Designing a minibinder against a RING-type E3 ubiquitin transferase

A tyrosine on one of the target's helices stands out in this site, meeting both aromatic and acidic side chains of the binder. The target is a RING-type E3 ubiquitin transferase from Amygdaloideae, and the binder is a 78-residue helical minibinder. All structures and binding outcomes here are computed predictions, and none has been measured experimentally.

Target sequence: MSIVRYFETLVLQRTKPDINQSHLPPDVLYIVFKLYKSTIRAWCPQEDDHDLPIVVPYSPNNRVFITQETINVPRTMLKSSSTTSLMVDILSSMLVPEHEHPALIENIFRELVEKYSSDKTNTMLPIVVGINDQTLRITTIGGGQTSDEVLDRVTMEYTQAYEAKPIPADKSIIEQLEKLRLDGLEDNTGQMACTICMEDFEGGVEVSRLPCLHLYHGDCIVQWLETSHLCPLCRYPMTPAP

Starting binder: KRFFVSILNHAPQVIDESDSDNDDDAIEEGLEFVKKKIKKLSDDDDGDEEYQKALIKFAKAYLKDYLKNKKLKKLNLQ

Predicted structure:
Amino acid sequence: MSIVRYFETLVLQRTKPDINQSHLPPDVLYIVFKLYKSTIRAWCPQEDDHDLPIVVPYSPNNRVFITQETINVPRTMLKSSSTTSLMVDILSSMLVPEHEHPALIENIFRELVEKYSSDKTNTMLPIVVGINDQTLRITTIGGGQTSDEVLDRVTMEYTQAYEAKPIPADKSIIEQLEKLRLDGLEDNTGQMACTICMEDFEGGVEVSRLPCLHLYHGDCIVQWLETSHLCPLCRYPMTPAP
Amino acid sequence: KRFFVSILNHAPQVIDESDSDNDDDAIEEGLEFVKKKIKKLSDDDDGDEEYQKALIKFAKAYLKDYLKNKKLKKLNLQ
Repeated sequence: MSIVRYFETLVLQRTKPDINQSHLPPDVLYIVFKLYKSTIRAWCPQEDDHDLPIVVPYSPNNRVFITQETINVPRTMLKSSSTTSLMVDILSSMLVPEHEHPALIENIFRELVEKYSSDKTNTMLPIVVGINDQTLRITTIGGGQTSDEVLDRVTMEYTQAYEAKPIPADKSIIEQLEKLRLDGLEDNTGQMACTICMEDFEGGVEVSRLPCLHLYHGDCIVQWLETSHLCPLCRYPMTPAP
Repeated sequence: KRFFVSILNHAPQVIDESDSDNDDDAIEEGLEFVKKKIKKLSDDDDGDEEYQKALIKFAKAYLKDYLKNKKLKKLNLQ
């Protein structure tokens, strides 16, 4: 298994105005930077003879919103060093490592200038700069499996998961969930968050742990399991209600 | 290293920022983003058309699952 962490960016424009931009002059761009974090588990097939080789995701996408920052930039200032300085400040405030800044800023700047610096740009619609902190856990598949075989299997699994109606967990299993103090966890670095409520675990808080070892606030996972017997992060099946 | 996963990471952002009123339209916006990226990265459309079709089918299933899971989390918070 290998682990790859990287940052990616994508710049989009919304199709509806934001109430927070209603007071801006017409030539001022309303730019929202949003930081997301995700972990994806994927299989790397042993053989791949296609033009577009792939690593096939097999876990749920647990993309989590972290924070956002907004700037207002006159269209004529998009090419300026002052706009670059604003981007550095935003990335720093989002705790993006400094060694990532040059490449991310170059990519964001290129997209903003190429797409949104012309007089034809609709400044009344927000521009969203998505910053994605990606962790990719790659497992190489042995036994001669090809890209096509893995892709077909995983496609079927996602399709079945989508079509399935949620089934609650058995009440006795919910009541018997393991409870732990956070400061006793070896793998917890203080960056862990409950992906149900999107809030970080506070130090010393009691959390619930599923048999798949994923952690949640007690109230959050109880409410979740009363709706769905599957782990929100990996779909590990708890005992379903009768 | 070049990843279809990178394309799939951006498509959820397209869904998240969609102003569409219903889930099917938001998913279609994300899927159109994926189709465009696959075509751009494969200069030869005559190459592996069946494989590209399979990638698009996977992307649709993956994005549907993404949106369902996101909505289920939101429902449990209320």

That tyrosine is target Y158, which touches F58, Y62 and D65 on the binder's third helix. The binder's first helix runs along the target's strands and ends near target R14. Each mutant is compared with the parent, the best design up to that point.

The first mutant, with binder swaps A54R and N76K, gives a predicted gain. On the third helix, A54 only grazes target L151, whereas R54 reaches target D148 and D152 and forms salt bridges with them. Further along, N76 has no steady partner, but K76 lies against target Q223 and W224 and hydrogen-bonds to T227. Either longer side chain could account for the gain, and both carry forward into the new parent.

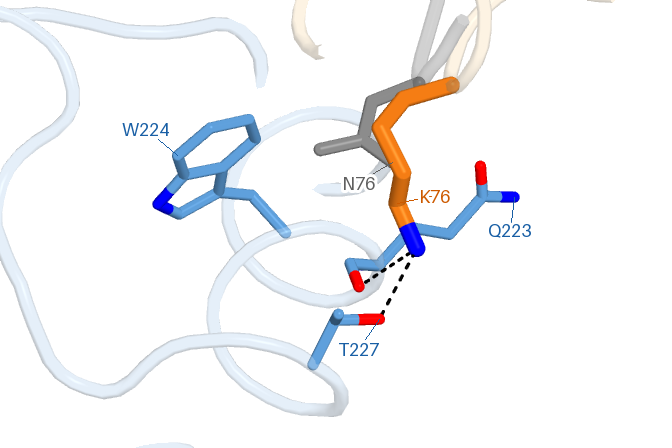
N76K beside target Q223, W224 and T227, with the old side chain gray, the new one orange and target residues blue. Each close-up shows one of several predicted models, with close polar atoms joined by dashes; the text goes by what most predictions agree on, which may be fewer bonds.

With S6Y and R54E, predicted binding is much weaker. Binder S6, on the first helix, lightly touches target E8, while the tyrosine finds no steady contact. E54 gives up the salt bridges to target D148 and D152 and only brushes T155, and the binder shifts on the target. Repulsion between acids is a likely cause, though the tyrosine may contribute. The parent stays.

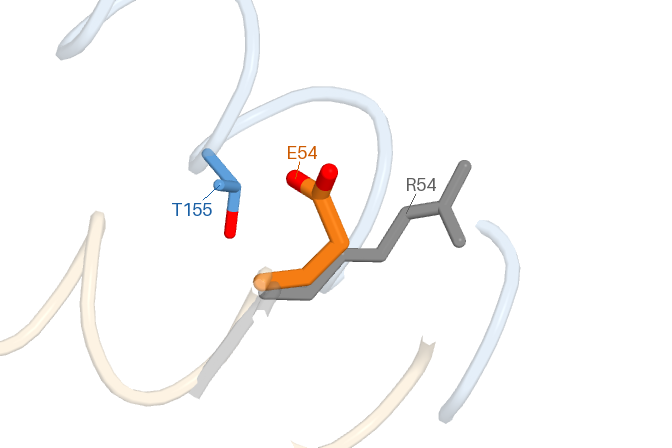
R54E near target T155, with the old binder laid onto the new pose.

E17L with D19S brings a large predicted loss. At the end of the binder's first helix, leucine keeps E17's contacts with target L12 and V128 but cannot replace its salt bridges to R14 and K34. In the following loop, serine still holds the backbone of target T15 but loses D19's links to R14 and K16. This basic patch probably needs acidic partners, although the swaps cannot be judged separately. Neither is kept.

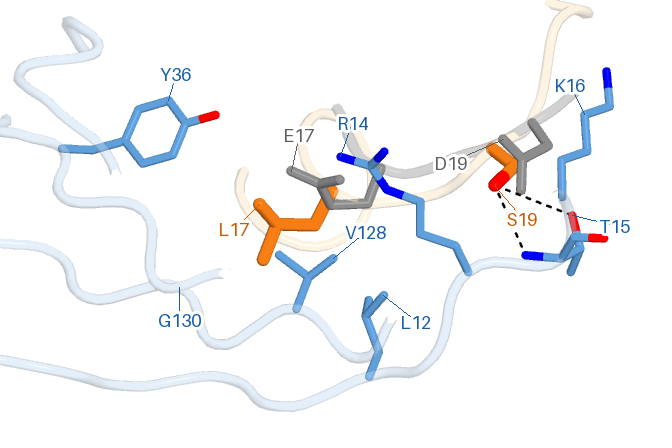
E17L and D19S among target L12, R14, T15, K16 and Y36.

Predicted binding is stronger with K1S and P12S. Binder K1 has no steady contact, whereas S1 makes a backbone-to-backbone hydrogen bond with target V55. Position 12 only skims target N61 and R63 as either proline or serine. Nearby, binder R2 gains contact with target Y6, binder N9 with target E8, and binder H10 with target T9. Removing a mid-helix proline may let the first helix settle better, but the credit belongs to the pair. This mutant becomes the parent.

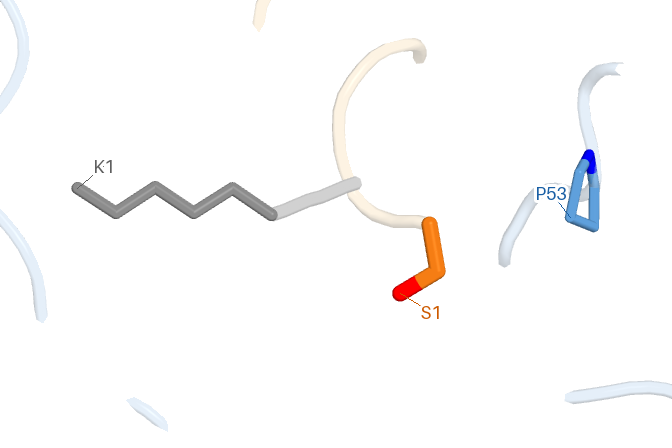
K1S near target P53, with the old binder laid onto the new pose.

The mutant combining D16Q and K76L shows a large predicted loss and is dropped. On the binder's first helix, D16's salt bridge to target R63 becomes a neutral hydrogen bond, and Q16 also touches target Y36. L76 stays against target W224, trading T227 for Q223. Neighboring contacts rearrange, with binder Q13 losing its hold on the backbone of target L10. The missing charge at 16 may unsettle this stretch.

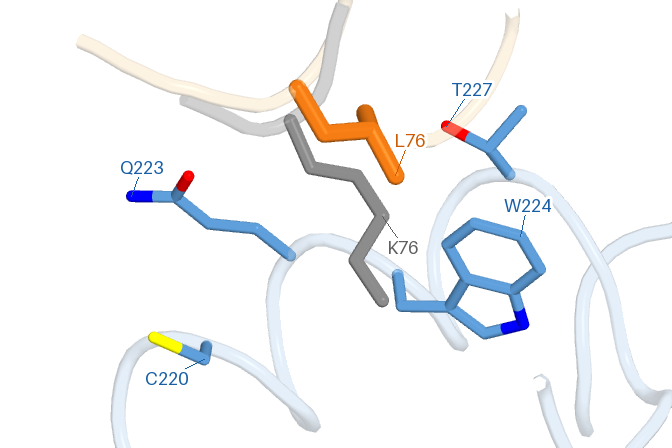
K76L beside target C220, Q223, W224 and T227.

R2Y and D19E leave predicted binding about the same, so the parent stands. Binder R2 touches only target Y6, while the tyrosine also covers V4, V55, L136 and I138. However, binder S1 loses its backbone bond to V55, perhaps offsetting the extra packing. E19 preserves the aspartate's salt bridge to target R14 and its hydrogen bonds to T15 and K16.

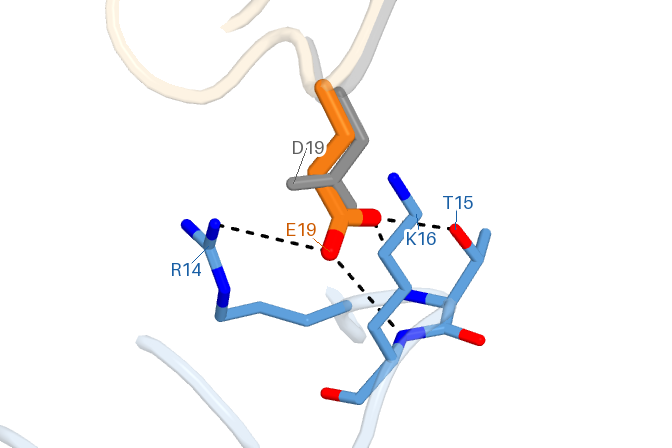
D19E beside target R14, T15 and K16.

Q13L with L72M makes no real predicted difference and is not adopted. Binder Q13, on the first helix, hydrogen-bonds to the backbone of target L10, whereas leucine offers only nonpolar contact with L10 and Y36. Near the binder's C-terminus, M72 reaches target W224, where L72 has no steady contact. The new packing may simply balance the lost bond.

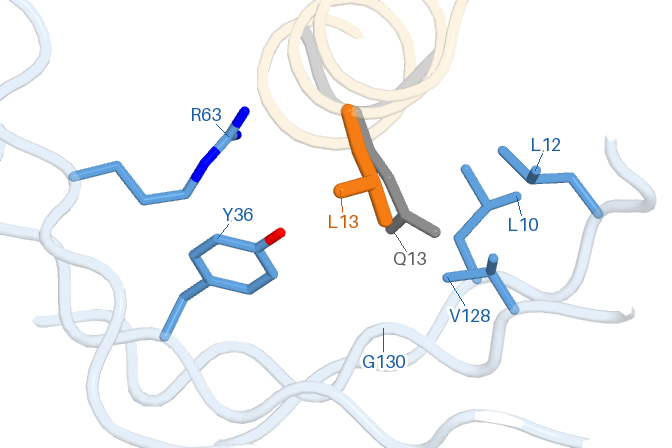
Q13L among target L10, L12, Y36, R63 and V128.

For S20T and L41M, the prediction is essentially unchanged, and the parent remains. Binder loop position 20 has no steady target contact with either residue. On the second helix, M41 rests against target L52 as L41 does, so one hydrophobic side chain seems to stand in for another.

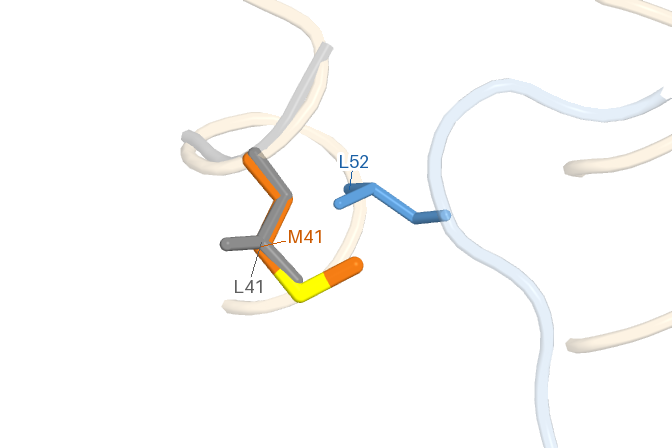
L41M beside target L52.

Pairing D19E with K76L gives neither a predicted gain nor a loss, and the swaps are set aside. Binder E19 keeps the hydrogen bonds to target T15 and K16 and still touches R14, though without a salt bridge this time. L76 again lies against target Q223 and W224. Its tolerance here points toward D16Q, or the combination, as the source of the large predicted loss from D16Q with K76L.

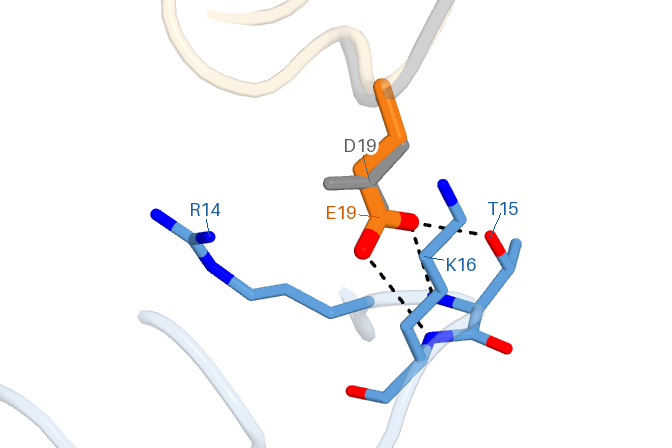
D19E next to target R14, T15 and K16.

H10L together with D16Q yields a predicted loss. Binder H10, on the first helix, hydrogen-bonds to the backbone of target T9 and touches T9 and L10. Leucine cannot make that bond and contacts target E8 instead. Q16 again reduces the salt bridge with target R63 to a hydrogen bond, and binder S1 and R2 lose their contacts. The parent is retained.

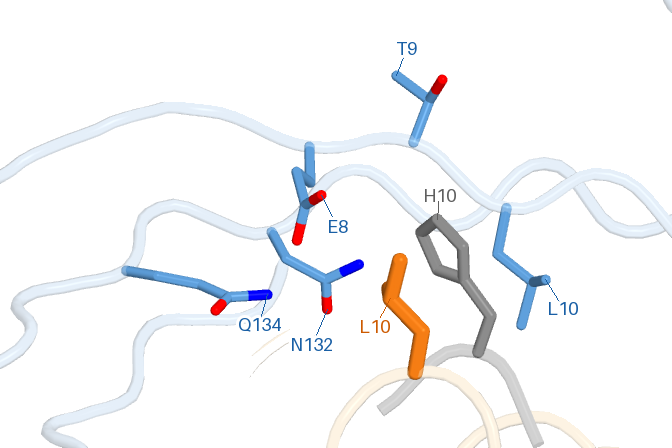
H10L among target E8, T9, L10, N132 and Q134.

Predicted binding is also weaker when H10L comes with K64L, so this mutant is dropped. On the binder's third helix, L64 touches target Y162 just as K64 does. The leucine at 10 again trades target T9 and L10 for E8, and binder S1 and R2 again let go. The repeated pattern suggests that H10 helps position the first helix, though H10L is never tested alone.

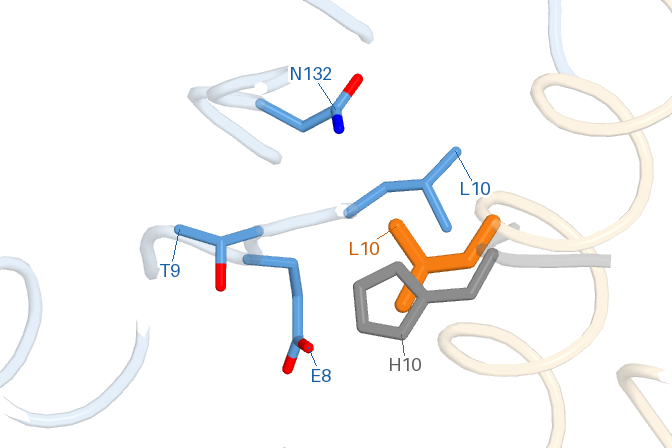
H10L next to target E8, T9, L10 and N132.

A mutant carrying R2Y and S18A is predicted to bind about as well as the parent, which stays. Binder loop position 18 has no steady contact before or after. The tyrosine again spreads from target Y6 across the adjoining hydrophobic patch, and binder S1 again loses its bond to target V55, consistent with an even trade.

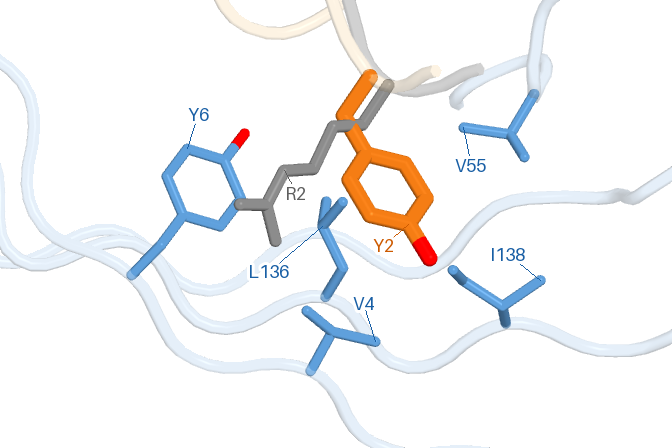
R2Y against target V4, Y6, V55, L136 and I138.

Y51K with K76L leaves the prediction level and is not carried forward. On the binder's third helix, Y51 touches target H50 and hydrogen-bonds to the backbone of L52. Lysine exchanges these for a hydrogen bond to target S147 and a salt bridge to D148, while keeping contact with L151. L76 retains target W224 but not T227. The lysine's polar contacts plausibly compensate for the missing ring.

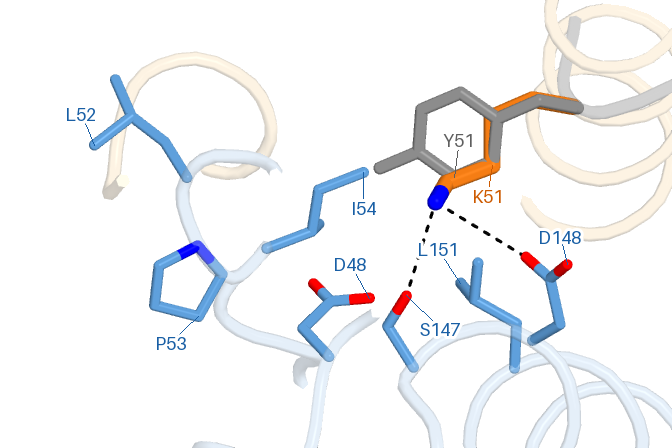
Y51K among target L52, S147, D148 and L151.

Combining R2Y and Q13L produces no appreciable predicted change, so neither is taken up. The tyrosine covers the patch around target V55 as before, and binder S1's backbone bond is again absent. L13 touches target L10, L12 and Y36 but lacks the glutamine's hydrogen bond. Extra hydrophobic contact again appears only to replace what is lost.

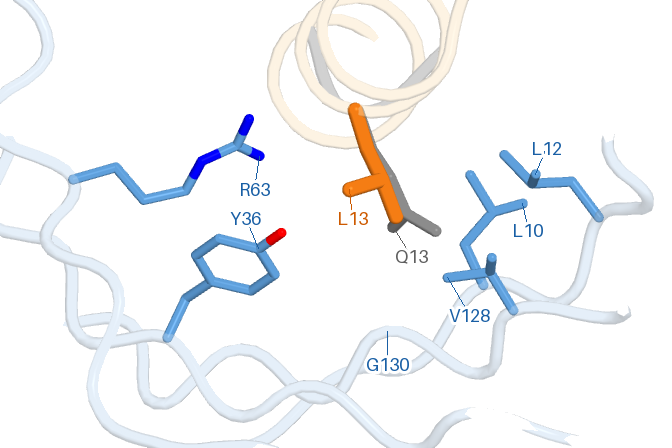
Q13L beside target L10, L12, Y36 and V128.

With D65E and K68E, both on the binder's third helix, predicted binding holds steady and the parent is kept. E65 stays against target Y158 but loses D65's salt bridge to R235. E68 still touches target Y162 and now meets K165, but gives up K68's hydrogen bonds to the backbone of A161, Y162 and A164. The contacts do not explain why these losses cost so little.

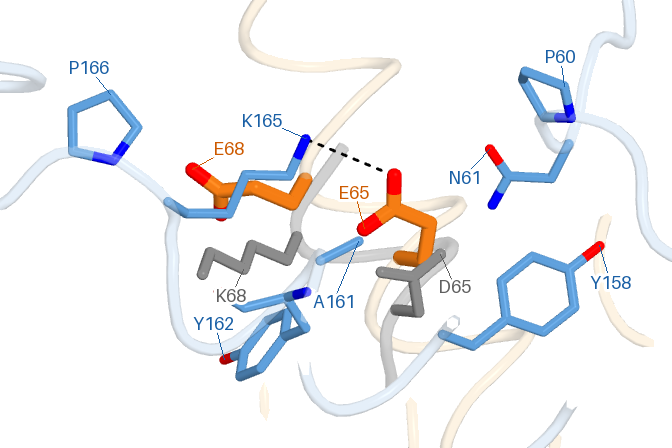
D65E and K68E near target Y158, A161, Y162 and K165.

The best design overall carries K1S, P12S, A54R and N76K. Its modelled interface is confident, and its predicted binding is stronger than that of the starting binder.

Final binder: SRFFVSILNHASQVIDESDSDNDDDAIEEGLEFVKKKIKKLSDDDDGDEEYQKRLIKFAKAYLKDYLKNKKLKKLKLQ

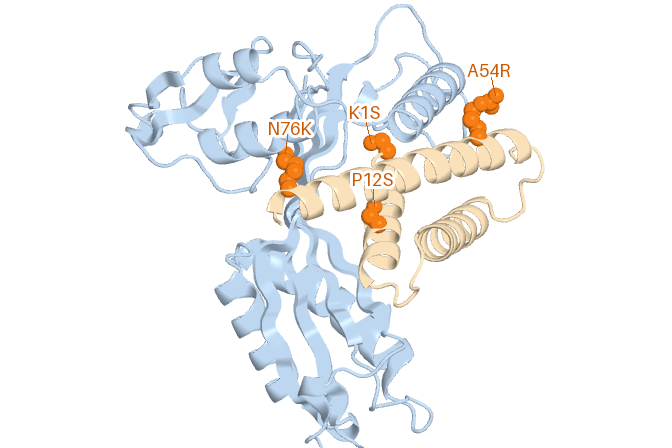
The final complex, with the target pale blue, the binder pale orange and side chains that differ from the start as orange spheres.

The predictions favor a binder that complements this target's charges: arginine at 54 facing target D148 and D152, acids at 17 and 19 facing R14 and K34, and probably aspartate at 16 facing R63. They also favor histidine at 10 against the backbone of target T9, and serines at 1 and 12 as a pair. Binder F58 and Y62 provide aromatic packing around target P57 and Y158, though neither is varied. Position 76 reaches target W224 with either lysine or leucine, and positions 2, 13, 51, 65 and 68 appear tolerant of the swaps tried. Since every swap comes paired, the cautions are inferences: avoid an acid at 54, a bulky ring at 6, leucine at 10, and removal of the negative charges at 16, 17 and 19.